A valine, flanked by a serine and a threonine where a loop runs into a helix, marks the binding site on this target, an XRE family transcriptional regulator from Campylobacterales. The binder is a 94-residue minibinder. Nothing here is measured in a laboratory: all structures and effects on binding are computed predictions.

Target sequence: MKDIENLNKDYVQNLYITIGKNVKKIREEKKVSQLALAQAIGHKSVTVISCCEICYKNYHFNIEHLAKIAYVLDVDIEDFFKIK

Starting binder sequence: SEAAEIIKKAYKVAKKSIKNAKSPEEKKKAQLQLIEFGYFAYNYAVYGPDHASLSDLEDVAAYVENGGEGAEVDFTEEEGEEMLDEAIEILENQ

Structure prediction before any mutation:
Amino acid sequence: MKDIENLNKDYVQNLYITIGKNVKKIREEKKVSQLALAQAIGHKSVTVISCCEICYKNYHFNIEHLAKIAYVLDVDIEDFFKIK
Amino acid sequence: SEAAEIIKKAYKVAKKSIKNAKSPEEKKKAQLQLIEFGYFAYNYAVYGPDHASLSDLEDVAAYVENGGEGAEVDFTEEEGEEMLDEAIEILENQ
Repeated sequence: MKDIENLNKDYVQNLYITIGKNVKKIREEKKVSQLALAQAIGHKSVTVISCCEICYKNYHFNIEHLAKIAYVLDVDIEDFFKIK
Repeated sequence: SEAAEIIKKAYKVAKKSIKNAKSPEEKKKAQLQLIEFGYFAYNYAVYGPDHASLSDLEDVAAYVENGGEGAEVDFTEEEGEEMLDEAIEILENQ
């Protein structure tokens, strides 16, 4: 097993940033606004989508968000984890 | 800029909604709307296309102007107003 003390301290945050960028890219490809996506997954307002796409402060998409977004956008949840 | 004018218009409506609220519940909803719009406008101005498009800004501003509900966020009303003022300043200095 690798030693966890050797993991870059920013690794997890950079993963959340990648996920947010992928959600934004795929949402825009589907021509869905941030507000429309937020409402489609059960939120009244845009804040979850808009803040999680850029990881504003401590915001990030969780697994429940990604599952609902993948469903409503008709994509595979794995698409949000792709590096490119 | 066009974005600054959109923000100013929605900001004015949000402030009027707080002033005209007839109950504590109505006032709280209007305050949450202002706070949420403040964060959106700030991130729009600071992060630009990485955060949101002009079309996204138009959608959110229209939602505010039509009395759309704000959701509870971790920030205060003062932070929301400061963020709106700062967003306008940034966009007007571009």

Each variant mutates the working design, meaning the best binder so far, and is compared with it. Mutations are carried forward only where stated.

What happens when Val60Ile lengthens a branched side chain in the binder's third helix?

Result: The mutation is predicted to diminish binding. Val60 rests against target Val46, whereas the isoleucine variant cannot be placed reliably on the target. One possible reason is that this nonpolar contact has no room for an extra carbon.

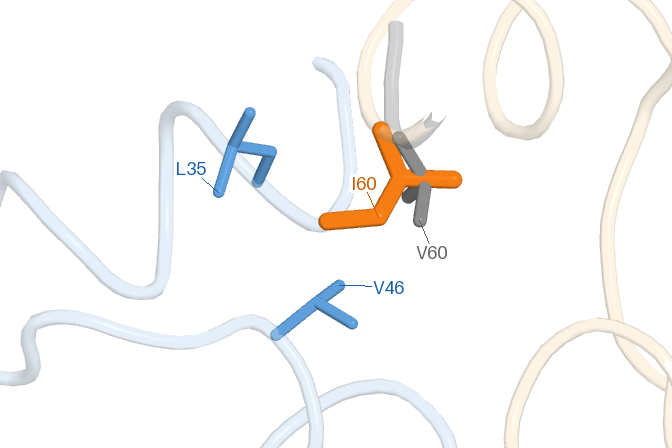
Val60Ile is shown near target Leu35 and Val46, with the old side chain gray, the new one orange and target residues blue. Dashes in these pictures mark polar contacts in a single prediction; the text follows the consensus of the predictions, so the two can differ.

How does the binder respond to Pro49Trp, in the loop between its second and third helices?

Result: Predicted binding diminishes. The backbone of Pro49 hydrogen-bonds to target Lys24, and with tryptophan there is no dependable model of the complex. Proline restricts backbone motion, so it may help hold this loop in shape.

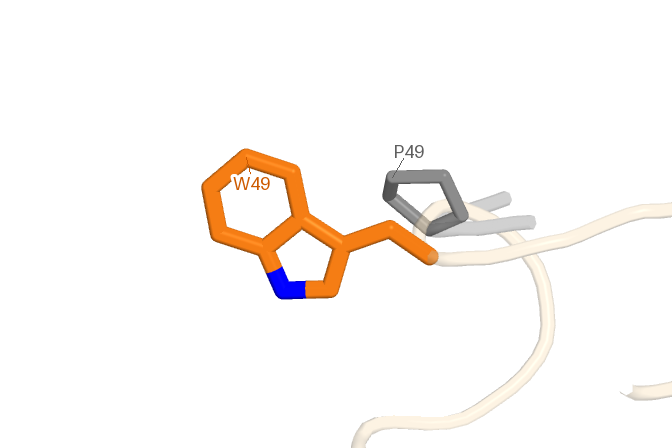
Pro49Trp is shown with no target residue near enough to be drawn.

In the binder's second helix, Glu36Tyr trades an acid for an aromatic ring. What follows?

Result: This trade is predicted to diminish binding. Glu36 lies against target Ser45 and Thr47, hydrogen-bonding to both and to the backbone of Val46 and Thr47. The variant's placement is uncertain, but a ring may be too bulky for this polar spot at the start of a target helix.

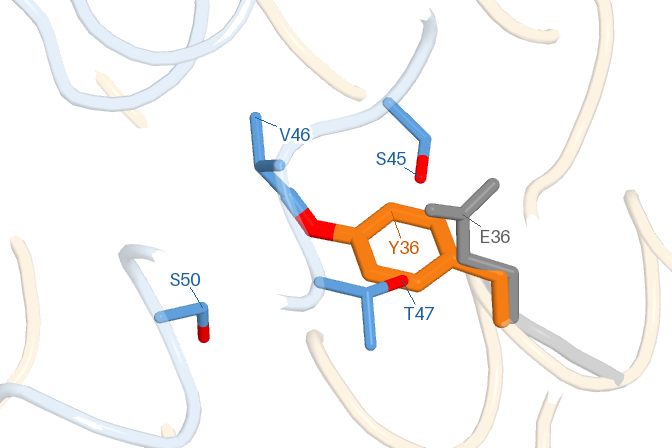
Glu36Tyr appears beside target Ser45, Val46, Thr47 and Ser50.

What does Val60Ala, which shortens a side chain in the third helix, do?

Result: Alanine is expected to diminish binding. It removes the methyl groups with which Val60 can reach target Val46, and no trustworthy bound arrangement emerges. Since larger and smaller replacements both fare worse, the position seems to need a close match in size.

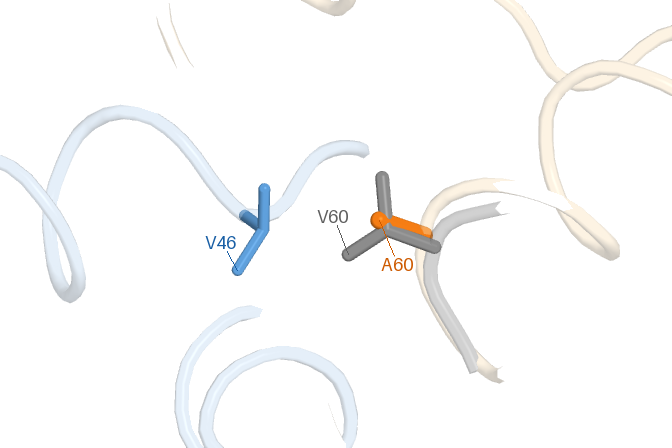
Val60Ala is drawn with target Val46.

Suppose Glu36Pro puts a proline into the second helix. How does the design fare?

Result: Predicted binding stays about the same. Pro36 still touches target Ser45 but makes none of the glutamate's hydrogen bonds. Those bonds may therefore bring little net benefit, perhaps because a charged group must shed water to form them.

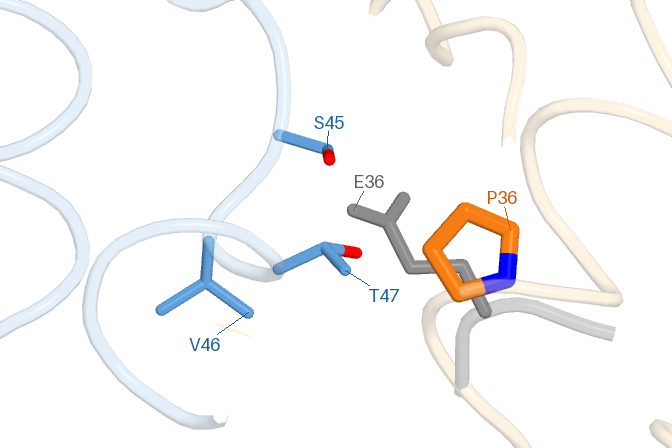
Glu36Pro sits alongside target Ser45, Val46 and Thr47.

What comes of pairing His51Ser, in the loop after the second helix, with Asp56Ser in the third helix?

Result: Together they are predicted to diminish binding. His51 leans on target Ser50 and Ile54, and its backbone hydrogen-bonds to target Gln34. Asp56 touches that same glutamine and bonds to its backbone. Serines may be too short to fill these roles, but the variant has no reliable placement and neither mutation can be blamed alone.

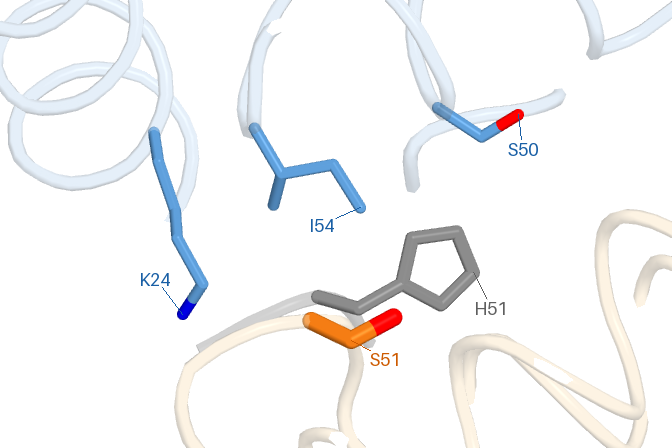
His51Ser is shown with target Lys24, Ser50 and Ile54.

How does Glu36Trp, which brings a double ring to the second helix, compare with the working design?

Result: It diminishes computed binding. The glutamate's hydrogen bonds around target Ser45 and Thr47 give way to a complex too uncertain to interpret. With tyrosine also worse and proline tolerated, bulk is a likelier cause than the missing bonds.

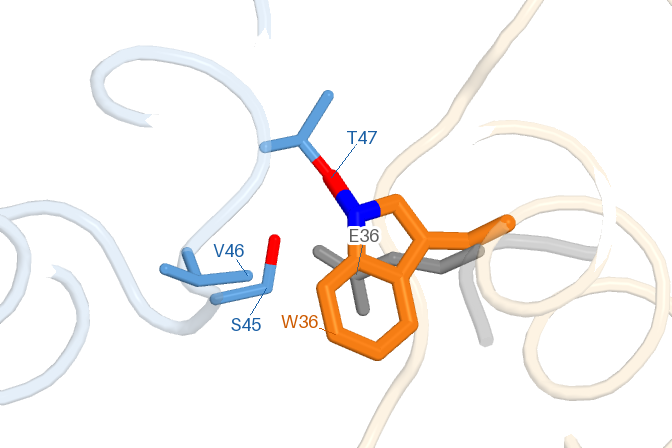
Glu36Trp appears with target Ser45, Val46 and Thr47.

Farther along the second helix, what is the effect of Asn43Trp?

Result: Binding is predicted to hold roughly steady. Asn43 contacts target Ile54 and Tyr56, and tryptophan keeps both while also reaching Ser50 and Cys51. Binder His51 meanwhile switches from packing against target Ser50 to hydrogen-bonding with it. There appears to be room for a large ring here, though the wider contact brings no clear gain.

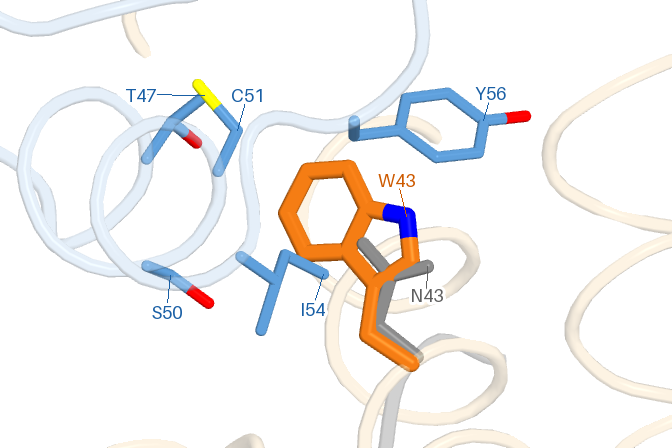
Asn43Trp is drawn among target Thr47, Ser50, Cys51, Ile54 and Tyr56.

Tyr39Ile replaces a ring in the second helix with a branched aliphatic side chain. What is the outcome?

Result: The mutation is predicted to boost binding. Tyr39 has no consistent contact with the target, whereas Ile39 settles against target Tyr56. A compact nonpolar group plausibly fits against that ring better than another tyrosine does. Tyr39Ile joins the working design.

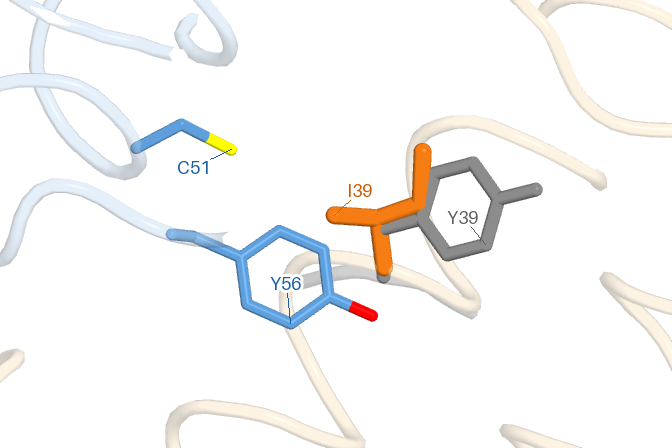
Tyr39Ile is shown near target Cys51 and Tyr56.

At the next position in that helix, what does Phe40Met do?

Result: Modelled binding diminishes. Phe40 presses against target Val46 and Ser50, while methionine only grazes these and Gln34. Elsewhere, binder Glu36 gains contacts with target Ser45 and Val46, and binder Tyr47 with target Tyr56, but binder Tyr63 stops packing against target Lys44. A rigid ring probably covers this patch better than a flexible chain.

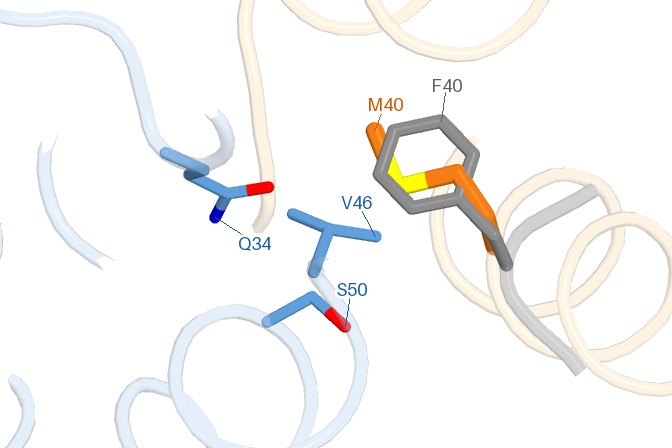
Phe40Met appears beside target Gln34, Val46 and Ser50.

What if Ala52Leu, in the loop before the third helix, is combined with Tyr63Arg in that helix?

Result: The pair is predicted to diminish binding greatly. Ala52 only brushes target Gln34, while Tyr63 lies against target Leu35 and Lys44 and hydrogen-bonds to the lysine's backbone. The variant yields no credible complex. Crowding by leucine or repulsion between arginine and the lysine could contribute, but their effects cannot be separated.

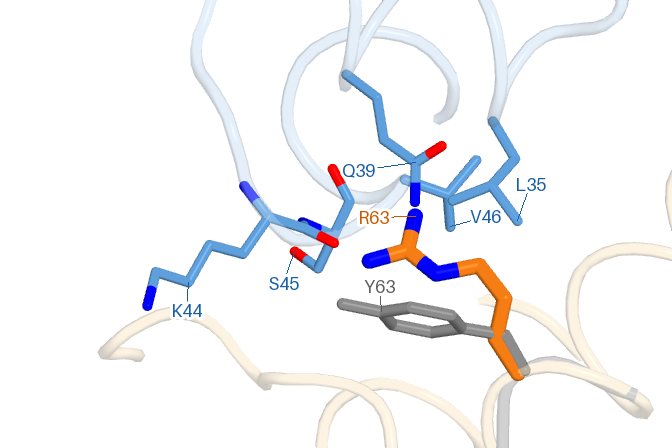
Tyr63Arg is overlaid on the working design's pose, with target Leu35, Gln39, Lys44, Ser45 and Val46.

How does the design fare with Asp56Phe in its third helix?

Result: Predicted binding diminishes sharply. Asp56 nestles against target Gln34 and hydrogen-bonds to its backbone, a bond that a phenylalanine side chain cannot make. Where the variant would sit is unclear, though losing a polar anchor while adding bulk is a reasonable explanation.

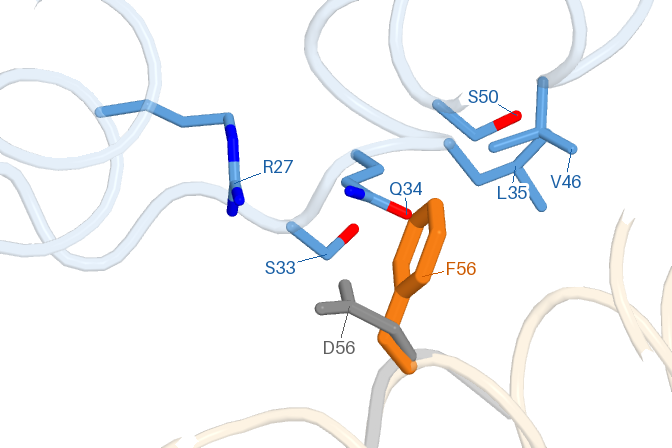
Asp56Phe is overlaid on the working design's pose, near target residues including Ser33, Gln34 and Leu35.

Tyr63Phe removes a hydroxyl group from the third helix. What does that change?

Result: Little changes in predicted binding. Phe63 keeps the contact with target Leu35 and touches Ser45, but gives up the tyrosine's packing and backbone hydrogen bond at target Lys44. The hydroxyl seems dispensable when the ring remains.

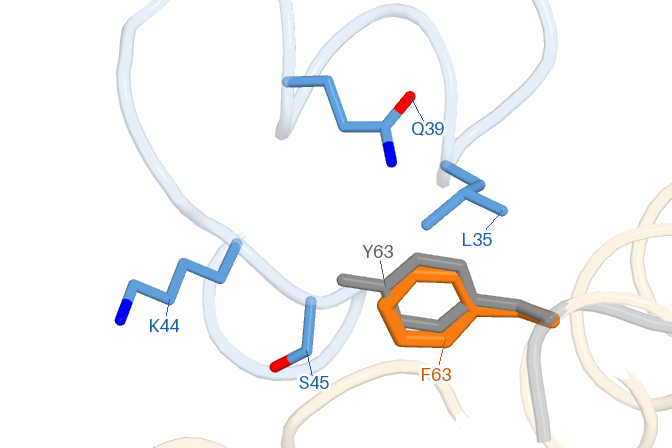
Tyr63Phe is drawn with target Leu35, Gln39, Lys44 and Ser45.

In the loop after the third helix, what follows from Glu69Ser?

Result: Binding is expected to be essentially unchanged. Glu69 forms a salt bridge with target Lys44, and serine loses the bridge while still touching the lysine. Charge pairs on loops often add little, because water competes for both partners, and that may apply here.

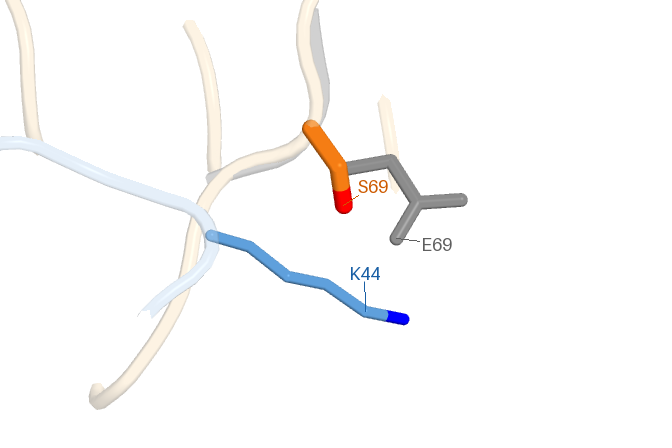
Glu69Ser is shown next to target Lys44.

Asp50Glu and Ala71Glu place glutamates in the loops on either side of the third helix. What is their joint effect?

Result: They are predicted to boost binding. Binder position 50 only skims target Lys24 and Ile54, before and after. Ala71 scarcely reaches target Ser45, but Glu71 lies against His43 and Lys44, hydrogen-bonding to the histidine and to the backbone of Lys44 and Ser45. A carboxylate suits such a run of hydrogen-bond donors, although neither mutation is tested alone. Both enter the working design.

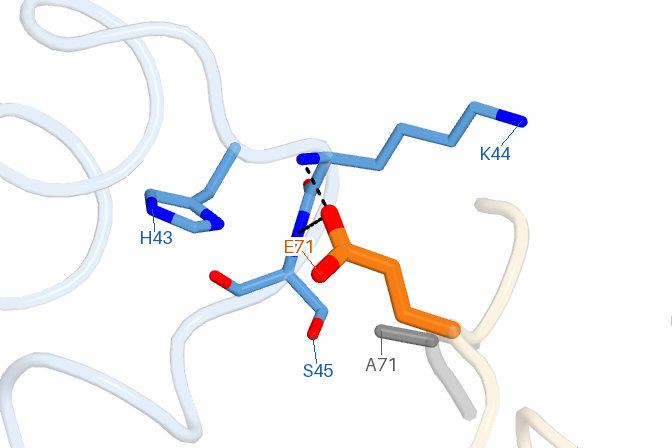
Ala71Glu appears with target His43, Lys44 and Ser45.

What happens when Glu36Asn puts a shorter, neutral side chain in the second helix?

Result: A large boost in binding is predicted. Asn36 keeps the glutamate's hydrogen bonds to target Ser45 and Thr47 and adds packing against Ser45. Binder Glu71 exchanges its bond to that serine's backbone for packing, and binder Pro49 loses its bond to target Lys24. A small amide may satisfy this polar spot without the cost of burying a charge. Glu36Asn is carried forward.

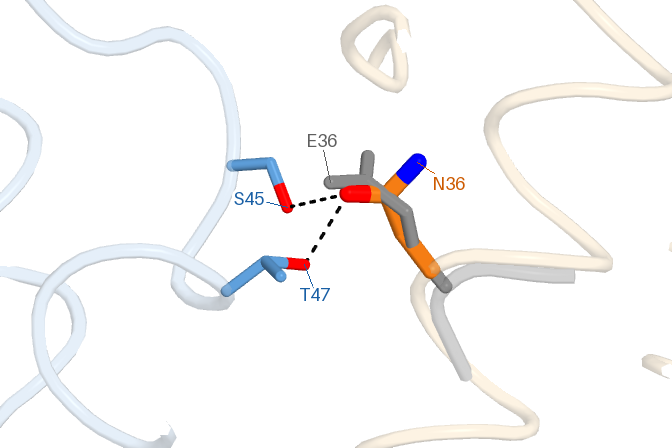
Glu36Asn sits beside target Ser45 and Thr47.

How do Asn36Phe in the second helix and Glu50Leu in the following loop perform together?

Result: The combination is predicted to diminish binding severely. Phe36 still touches target Ser45 but loses the hydrogen bonds to it and Thr47, while Leu50 remains at the fringe of target Lys24 and Ile54. Among other shifts, binder Tyr63 and Glu69 stop packing against target Lys44, and binder Pro49 regains its bond to Lys24. The outcome fits the other aromatics at position 36, but Glu50Leu may share responsibility.

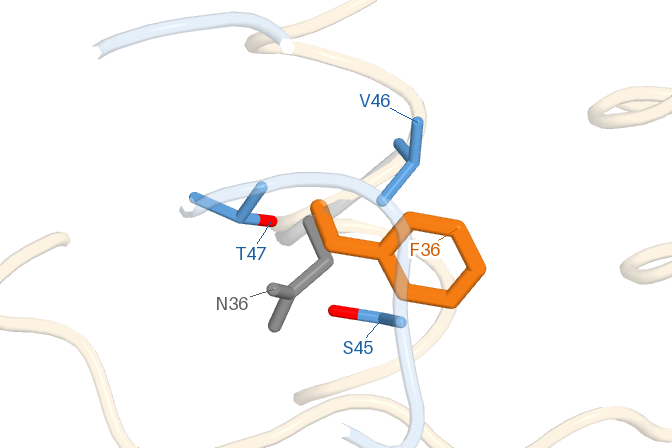
Asn36Phe is shown with target Ser45, Val46 and Thr47.

What is the effect of Tyr63Gln, which swaps a ring for an amide in the third helix?

Result: Computed binding remains about level, and the working design keeps its tyrosine. Gln63 preserves the contact with target Leu35 and the hydrogen bond to the backbone of Lys44, though it no longer packs against that lysine. Binder Glu71 recovers its bond to the backbone of target Ser45. An aromatic ring appears to be optional here.

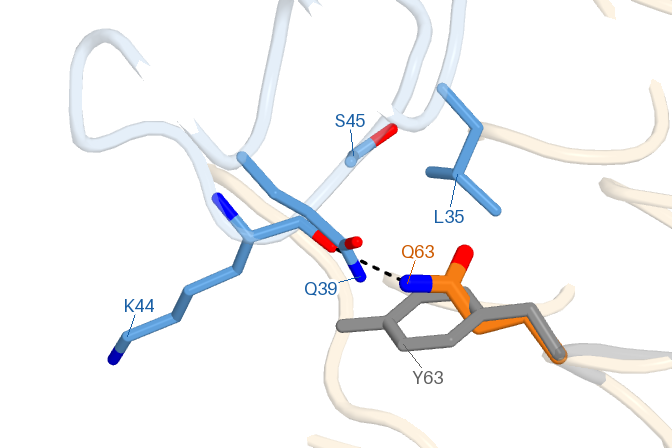
Tyr63Gln is drawn near target Leu35, Gln39, Lys44 and Ser45.

The best design overall carries Glu36Asn, Tyr39Ile, Asp50Glu and Ala71Glu. It is predicted to bind far better than the starting design, and its interface is modelled with confidence.

Its sequence is: SEAAEIIKKAYKVAKKSIKNAKSPEEKKKAQLQLINFGIFAYNYAVYGPEHASLSDLEDVAAYVENGGEGEEVDFTEEEGEEMLDEAIEILENQ

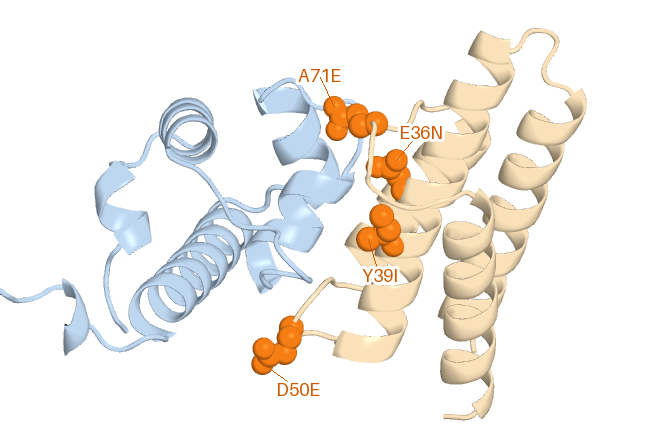
The whole final complex shows the target in pale blue and the binder in pale orange, with side chains that differ from the start as orange spheres.

Against this target, the predictions favor a closely fitted nonpolar center bordered by hydrogen bonds. In the center, they favor binder Phe40 and Val60 against target Val46, and binder Ile39 against target Tyr56. At the border, they favor a small, neutral, polar residue at binder position 36, with asparagine the best tried for target Ser45 and Thr47, and they favor keeping Asp56 at the backbone of target Gln34. Glutamates at binder positions 50 and 71 are favored as a pair, with Glu71 reaching the target's His43 loop.

Binder positions 43, 63 and 69 look more forgiving: 43 accepts tryptophan, 63 phenylalanine or glutamine, and 69 serine. The predictions argue against aromatic rings at 36, 49 or 56, methionine at 40, and resizing Val60 in either direction. They also disfavor serines at both 51 and 56, and leucine at 52 combined with arginine at 63.